The starting design was an antibody Fv, a paired heavy and light variable domain, modelled against a bacterial peptidase A9 domain-containing protein, of which the sequence here may be a single domain. All structures were computed, and each verdict on binding came from assessing a predicted interface, with nothing measured.

Target: MSKYNPLWQHLQNNKTDLITLSFDEIKDILGFPIDHSFLNYKKETRIYGYEVKKIFLKEKKIVFVKYEG

Starting design: VH: EVKLVESGGGLVQPGGSLSLSCAASGFTFSDYDMTWVRQPPGKALEWLALIRSEAQGSTTEYSASVKGRFTISRDNSQSILYLQMNALRAEDSATYYCTRLALSDDARVYWGQGTTLTVSS VL: DIQMTQSPASLSVSVGETVTITCRATKNVSYNLAWYQQKQGRSPQLLVYAADDLVDGVPSRFSGSGSGTQFSLRINSLQSEDFGNYYCQHDYDDRFTFGGGTKLEIK

Binder residues carry the prefix H: or L: for the heavy or light chain, and target residues have no prefix. Numbering is sequential along each chain and follows no antibody scheme.

The Fv sat across a helical stretch of the target and the loops and strands beside it. On the heavy chain, H:Leu103 lay against Ile34, Asp35 and Leu57, while H:Asp31, H:Asp105 and H:Asp106 formed salt bridges with Lys60, Lys42 and Lys54, respectively. H:Leu101 and L:Phe96 met His36. On the light chain, L:Tyr49 covered Leu39, L:Asn32 and L:Asp91 hydrogen-bonded to Asn40, and L:Asp52 and L:Asp53 paired with Lys43. Each trial altered the working design, meaning the best found up to that point, and was compared with it.

The first trial made the substitution H:Leu103Ile, after which the predicted affinity was lower. Leucine in this CDR-H3 position had reached Ile34, Asp35 and Leu57, but isoleucine kept only Leu57. The hydrogen bonds from H:Gln56 to Asp35 and from L:Asn32 to Asn40 also disappeared. Isoleucine branches closer to the backbone, and that shape may have fitted less well in these surroundings.

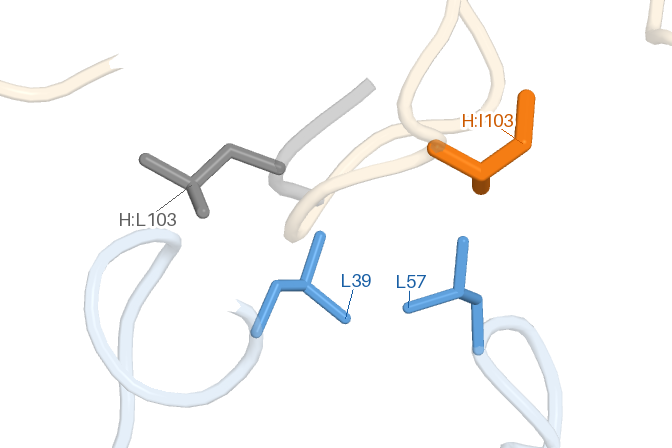
H:Leu103Ile near Leu39 and Leu57, with the earlier binder laid onto the new pose, the old side chain gray, the new one orange and target residues blue. Dashes in these pictures mark polar contacts in a single prediction; a bond that most other predictions lack is treated as absent in the text.

After L:Tyr49Phe, the binder showed a predicted loss in affinity relative to the working design. The framework tyrosine had rested on Leu39, whereas phenylalanine only grazed Lys42. L:Tyr31 gained contact with Lys43, but the salt bridge to Lys60 was lost, as were the hydrogen bonds from H:Gln56 to Asp35 and L:Asn32 to Asn40. Removing just a hydroxyl group seemed to disturb how the whole Fv was seated.

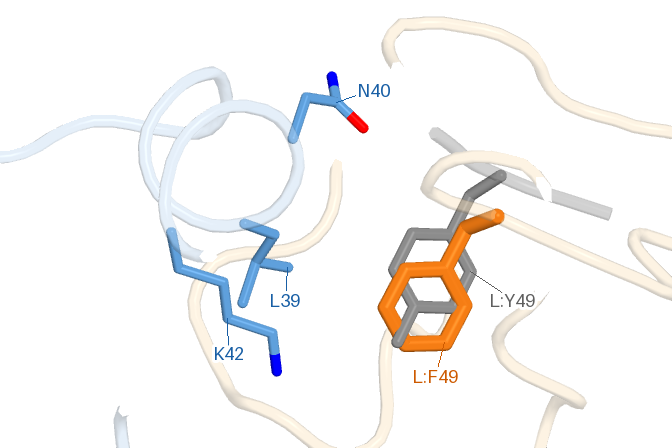
L:Tyr49Phe with Leu39, Asn40 and Lys42.

L:Ala50Gln produced much looser modelled binding than the working design. This CDR-L2 alanine had hydrogen-bonded to Lys43 through its backbone, and the variant could not be placed reliably on the target. A backbone that approaches so closely may leave little room for a long side chain.

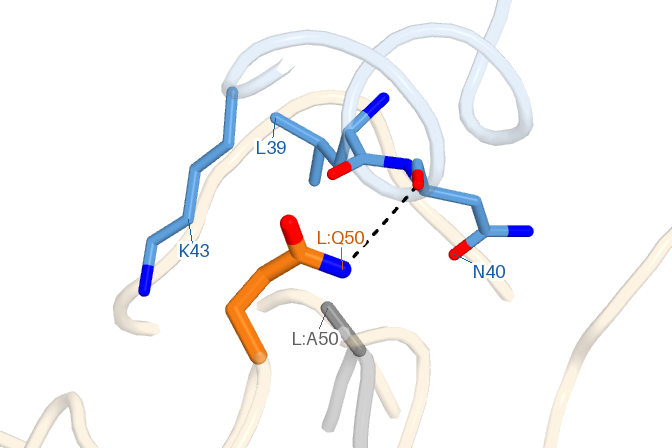
L:Ala50Gln with Leu39, Asn40 and Lys43.

When L:Asp91Thr was introduced, predicted binding declined sharply. The aspartate in CDR-L3 had hydrogen-bonded to Asn40, and with threonine no dependable pose emerged. Threonine can also form hydrogen bonds, but it is shorter and uncharged, so it was probably a poor replacement for a carboxylate facing the asparagine amide.

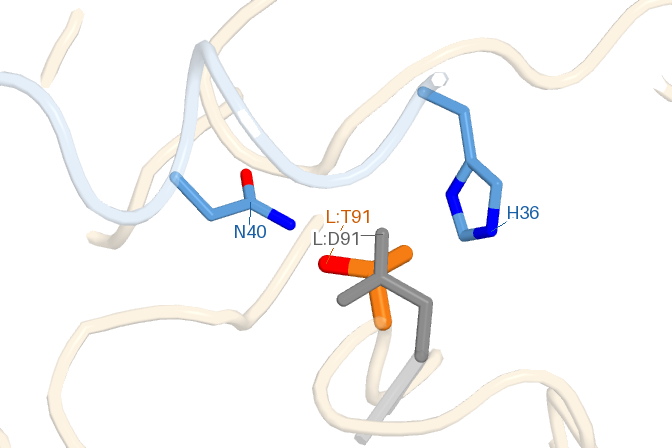
L:Asp91Thr with His36 and Asn40, the variant laid onto the earlier pose.

The variant combining H:Asp31Asn, H:Asp105Ile and L:Phe96Tyr was predicted to be a weaker binder than the working design. It adopted a different pose, without the salt bridges that the aspartates had made to Lys60 and Lys42. H:Asn31 instead bonded through its backbone to Asn40, H:Ile105 lay against Phe23 and Leu57, and L:Tyr96 found no steady partner in place of His36. The decline could not be assigned to any one substitution.

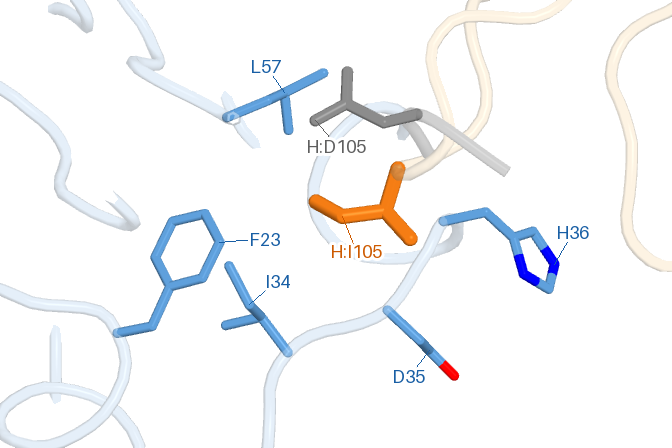
H:Asp105Ile with Phe23, Ile34, Asp35, His36 and Leu57, the earlier binder laid onto the new pose.

Computed binding by the H:Asp31Gln variant trailed that of the working design. The neutral glutamine in CDR-H1 gave up the salt bridge with Lys60 and merely brushed Leu57, and H:Gln56 lost its hydrogen bond to Asp35. This suggested that a negative charge opposite Lys60 was useful.

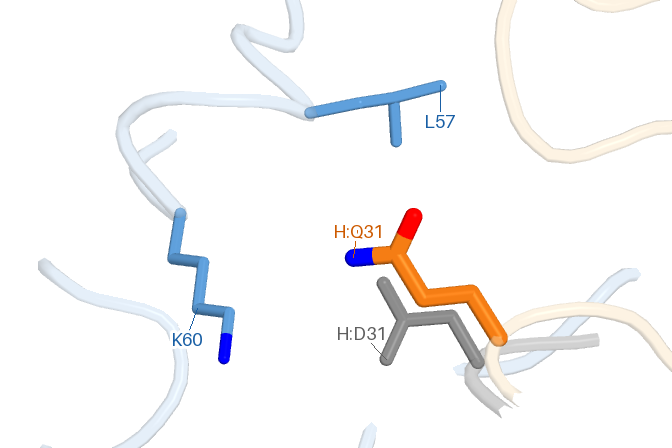
H:Asp31Gln with Leu57 and Lys60.

After H:Asp105Ser, the predicted affinity was far lower. Aspartate had linked CDR-H3 to Lys42, and the serine variant had no trustworthy pose. A small, neutral hydroxyl cannot make a salt bridge, so the substitution may have removed an anchor for the loop.

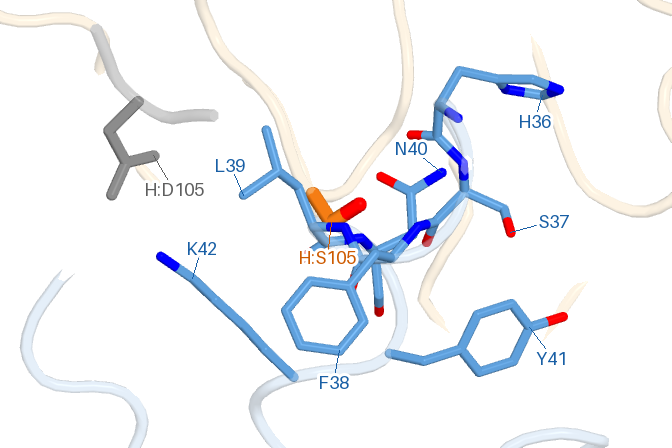
H:Asp105Ser with the stretch from His36 to Lys42, the variant laid onto the earlier pose.

After H:Asp31Asn, H:Asp33Glu and L:Asp52Asn together, the binder showed a large predicted loss in affinity. The asparagines removed charges that had paired with Lys60 and Lys43, while glutamate lengthened an acidic side chain already close to the like-charged Asp35. Any of these could have hurt, and the pose was too uncertain to tell them apart.

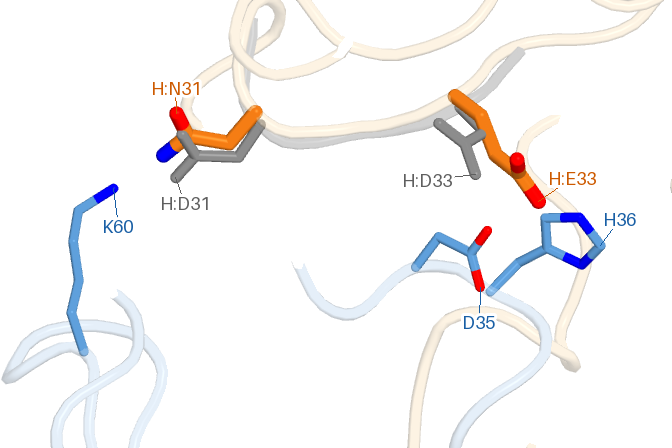
H:Asp31Asn and H:Asp33Glu with Asp35, His36 and Lys60, the variant laid onto the earlier pose.

L:Tyr31Asn produced tighter modelled binding than the working design. The CDR-L1 tyrosine had made only glancing contact with Asn40, whereas asparagine hydrogen-bonded to its backbone. The backbone bond from L:Ala50 to Lys43 was lost, but a compact amide apparently suited this polar site better than a little-used aromatic ring. The substitution was carried forward into the working design.

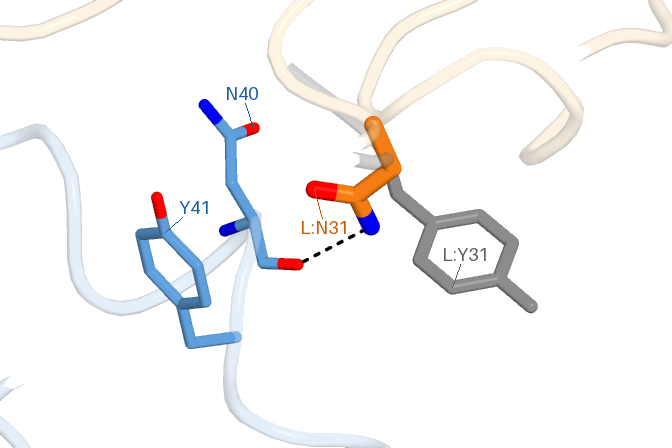
L:Tyr31Asn with Asn40 and Tyr41.

When L:Phe96Arg was introduced into the new working design, predicted binding fell steeply. Phenylalanine in CDR-L3 had lain against His36, and the arginine variant could not be positioned with confidence. A flexible, positively charged side chain probably could not supply the flat, nonpolar surface on which the histidine had rested.

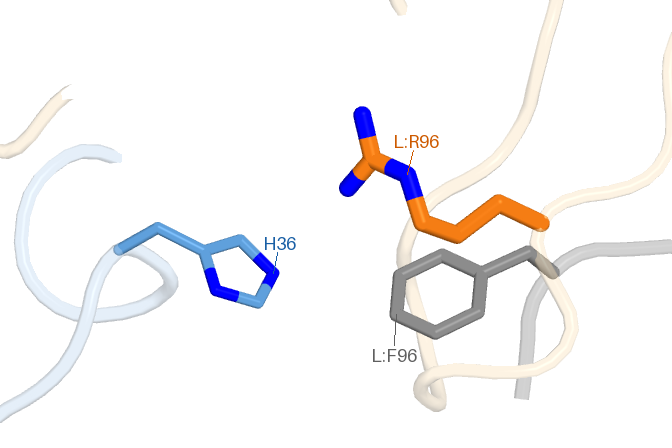
L:Phe96Arg with His36.

The variant carrying H:Asp31Thr, H:Asp33Glu and H:Leu103Ile was expected to bind more weakly than the working design. Threonine lost the Lys60 salt bridge and had no consistent contact. Glutamate added hydrogen bonds to the side chain and backbone of His36, but also pressed against the like-charged Asp35. Isoleucine touched Asp35 and Leu57, just as leucine did in the working design. The lost bridge and the crowded negative charges were plausible costs, although neither was isolated here.

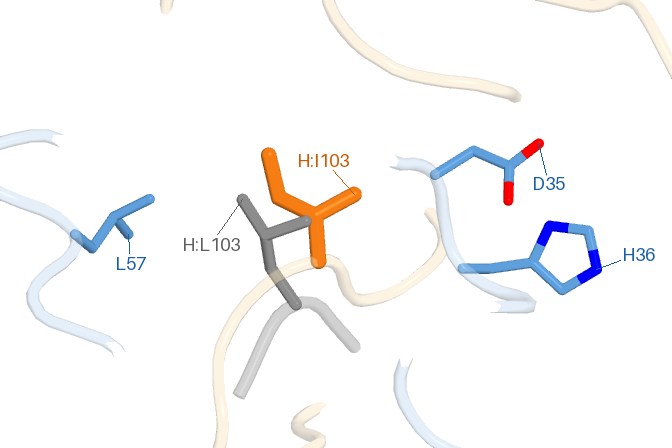
H:Leu103Ile with Asp35, His36 and Leu57.

Predicted binding by the H:Ala107Tyr variant fell far behind that of the working design. The CDR-H3 alanine had scarcely reached Leu57. Tyrosine lay against Leu39 and Lys42 and hydrogen-bonded to the lysine, but L:Tyr49 lost its own contact with Leu39. The new ring may have competed for a surface that was already covered, a reminder that added contacts can displace existing ones.

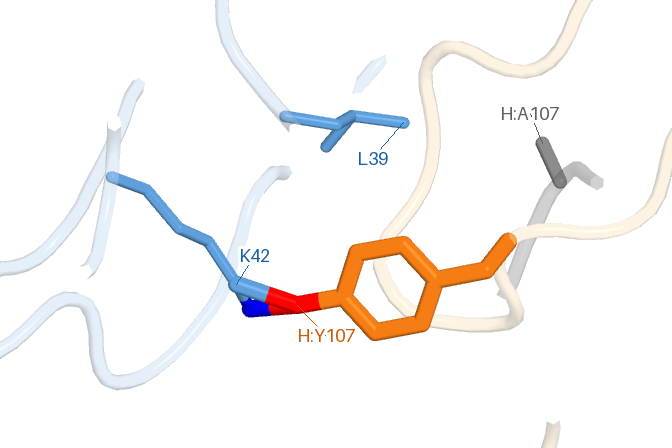
H:Ala107Tyr with Leu39 and Lys42, the earlier binder laid onto the new pose.

After L:Asn32Ile, the computed affinity was much lower. Both residues fitted against Asn40 and Tyr41, but only asparagine hydrogen-bonded to them. Isoleucine is similar in size and has no polar side-chain atoms, so the result pointed to hydrogen bonding as the main contribution of this CDR-L1 position.

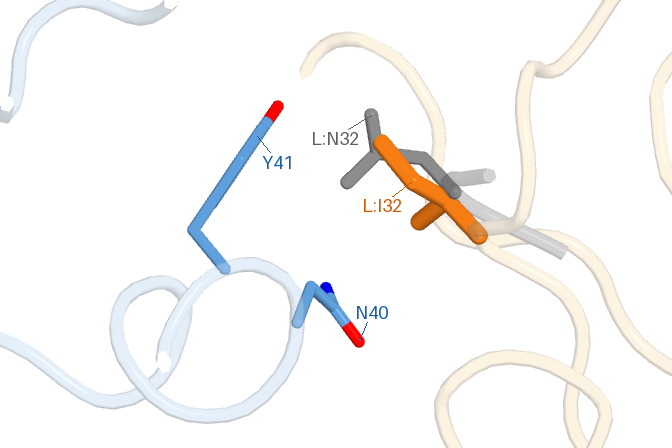
L:Asn32Ile with Asn40 and Tyr41.

After H:Asp31Glu, the binder showed a predicted loss in affinity relative to the working design. The salt bridge with Lys60 survived, so the contacts did not explain the result. The longer, more flexible glutamate may have held the lysine less favorably, and charge alone was apparently not enough.

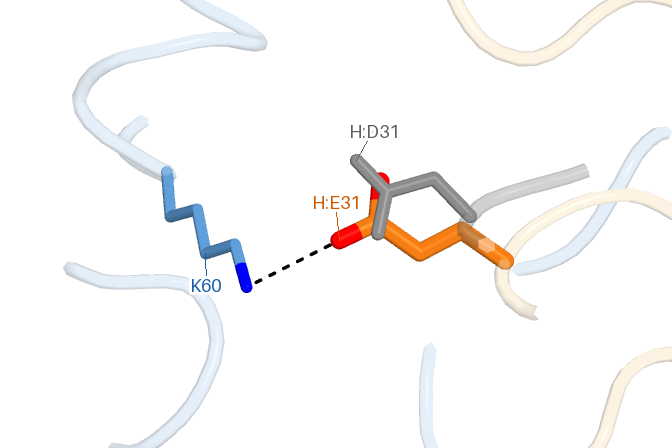
H:Asp31Glu with Lys60.

H:Asp105Ser, now tried in the presence of L:Asn31, produced far looser modelled binding than the working design. Once again, removing the partner of Lys42 left no reliable pose. The improvement in CDR-L1 had evidently not made this charge dispensable.

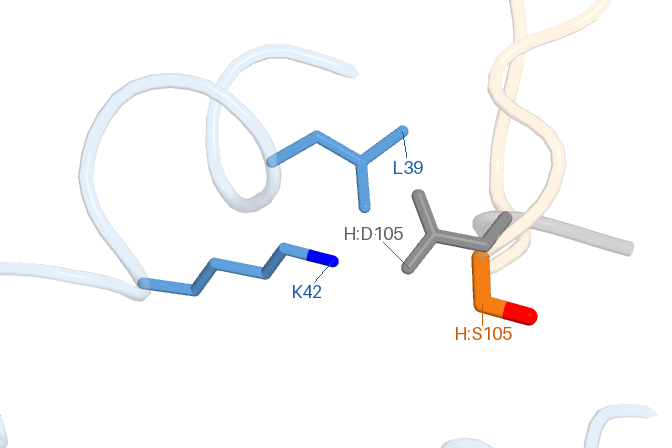
H:Asp105Ser with Leu39 and Lys42.

When H:Gln56Thr, H:Leu103Ile and H:Ser104Asp were introduced together, predicted binding improved. Threonine in CDR-H2 stayed against Pro33 but gave up the hydrogen bond to Asp35. Isoleucine reached Ile34 as well as Asp35 and Leu57. Serine had lain against Ile55 and Leu57, whereas aspartate only skimmed these and Leu39. Elsewhere, H:Tyr32 gained contact with Leu57, H:Leu50 met His36, and H:Asp33 bonded to the His36 backbone, while L:Ala50 lost contact with Asn40.

These changes suggested that the heavy chain had settled more closely around His36 and Leu57. No single substitution could take the credit, and H:Leu103Ile had lowered predicted affinity when tried alone, so its effect may have depended on its neighbors. All three were carried forward.

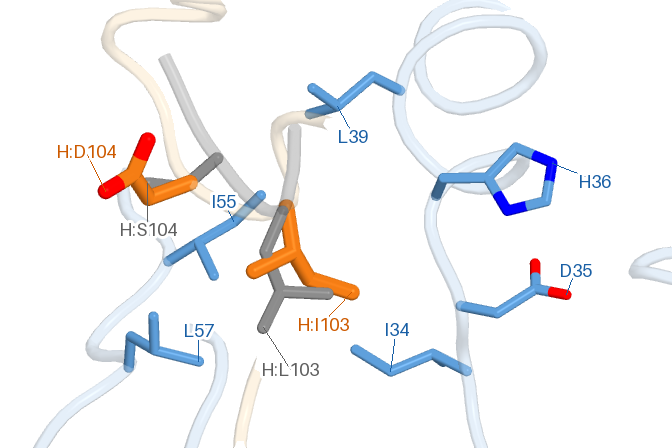
H:Leu103Ile and H:Ser104Asp with Ile34, Asp35, His36, Leu39, Ile55 and Leu57.

The L:Tyr49Trp variant, set against this working design, was a weaker predicted binder. Tryptophan rested on Leu39 as tyrosine had, leaving no clear explanation in the contacts. Since phenylalanine had also fared worse, the site seemed to prefer the particular size and polarity of tyrosine.

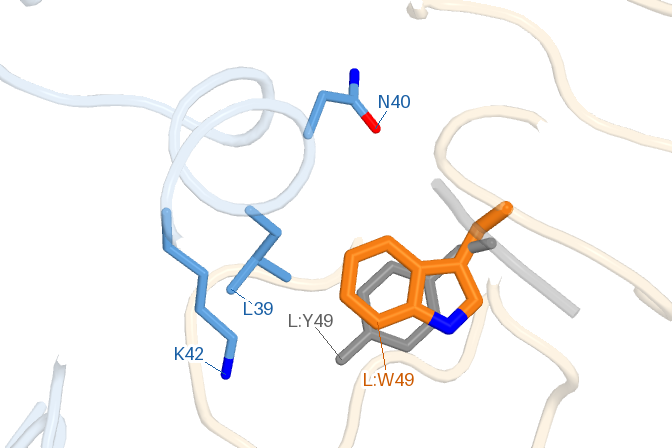
L:Tyr49Trp with Leu39, Asn40 and Lys42.

The best design overall therefore carried L:Tyr31Asn, H:Gln56Thr, H:Leu103Ile and H:Ser104Asp. Its predicted binding was far better than that of the starting design, although confidence in the modelled interface was only moderate. In this model, H:Arg52 formed a salt bridge with Asp35, and H:Asp105 paired with Lys54 instead of Lys42 while bonding to the backbone of Ile55.

Final design: VH: EVKLVESGGGLVQPGGSLSLSCAASGFTFSDYDMTWVRQPPGKALEWLALIRSEATGSTTEYSASVKGRFTISRDNSQSILYLQMNALRAEDSATYYCTRLAIDDDARVYWGQGTTLTVSS VL: DIQMTQSPASLSVSVGETVTITCRATKNVSNNLAWYQQKQGRSPQLLVYAADDLVDGVPSRFSGSGSGTQFSLRINSLQSEDFGNYYCQHDYDDRFTFGGGTKLEIK

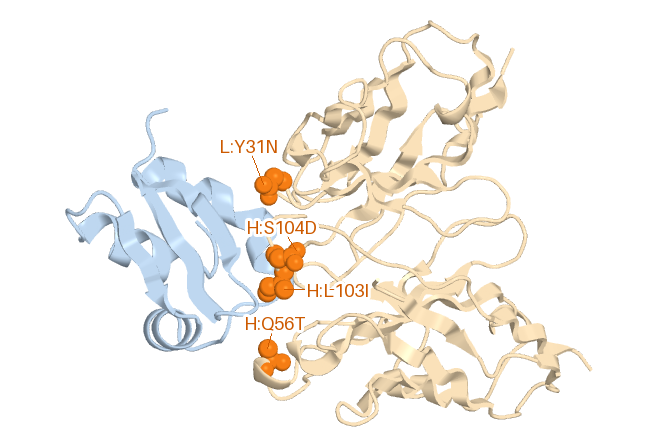
The whole final complex, with the target pale blue, the binder pale orange and the side chains that differ from the start shown as orange spheres.

For this target, the predictions favored compact hydrogen-bonding residues around Asn40 and Tyr41, supplied by L:Asn31, L:Asn32 and L:Asp91. They also favored aspartates facing the lysines: H:Asp31 at Lys60, where even glutamate fell short, and H:Asp105 at Lys42 or Lys54. L:Asp52 and L:Asp53 remained paired with Lys43, though neither was tested alone. Between these polar sites, the preferred design placed tyrosine at L:49 against Leu39, phenylalanine at L:96 against His36, and an aliphatic side chain at H:103 against Ile34 and Leu57, with isoleucine favored only in the company of H:Thr56 and H:Asp104. The predictions argued against neutralizing the aspartates at H:31 and H:105, removing the hydrogen bonds to Asn40, setting arginine against His36, or putting large side chains in place of the alanines at L:50 and H:107.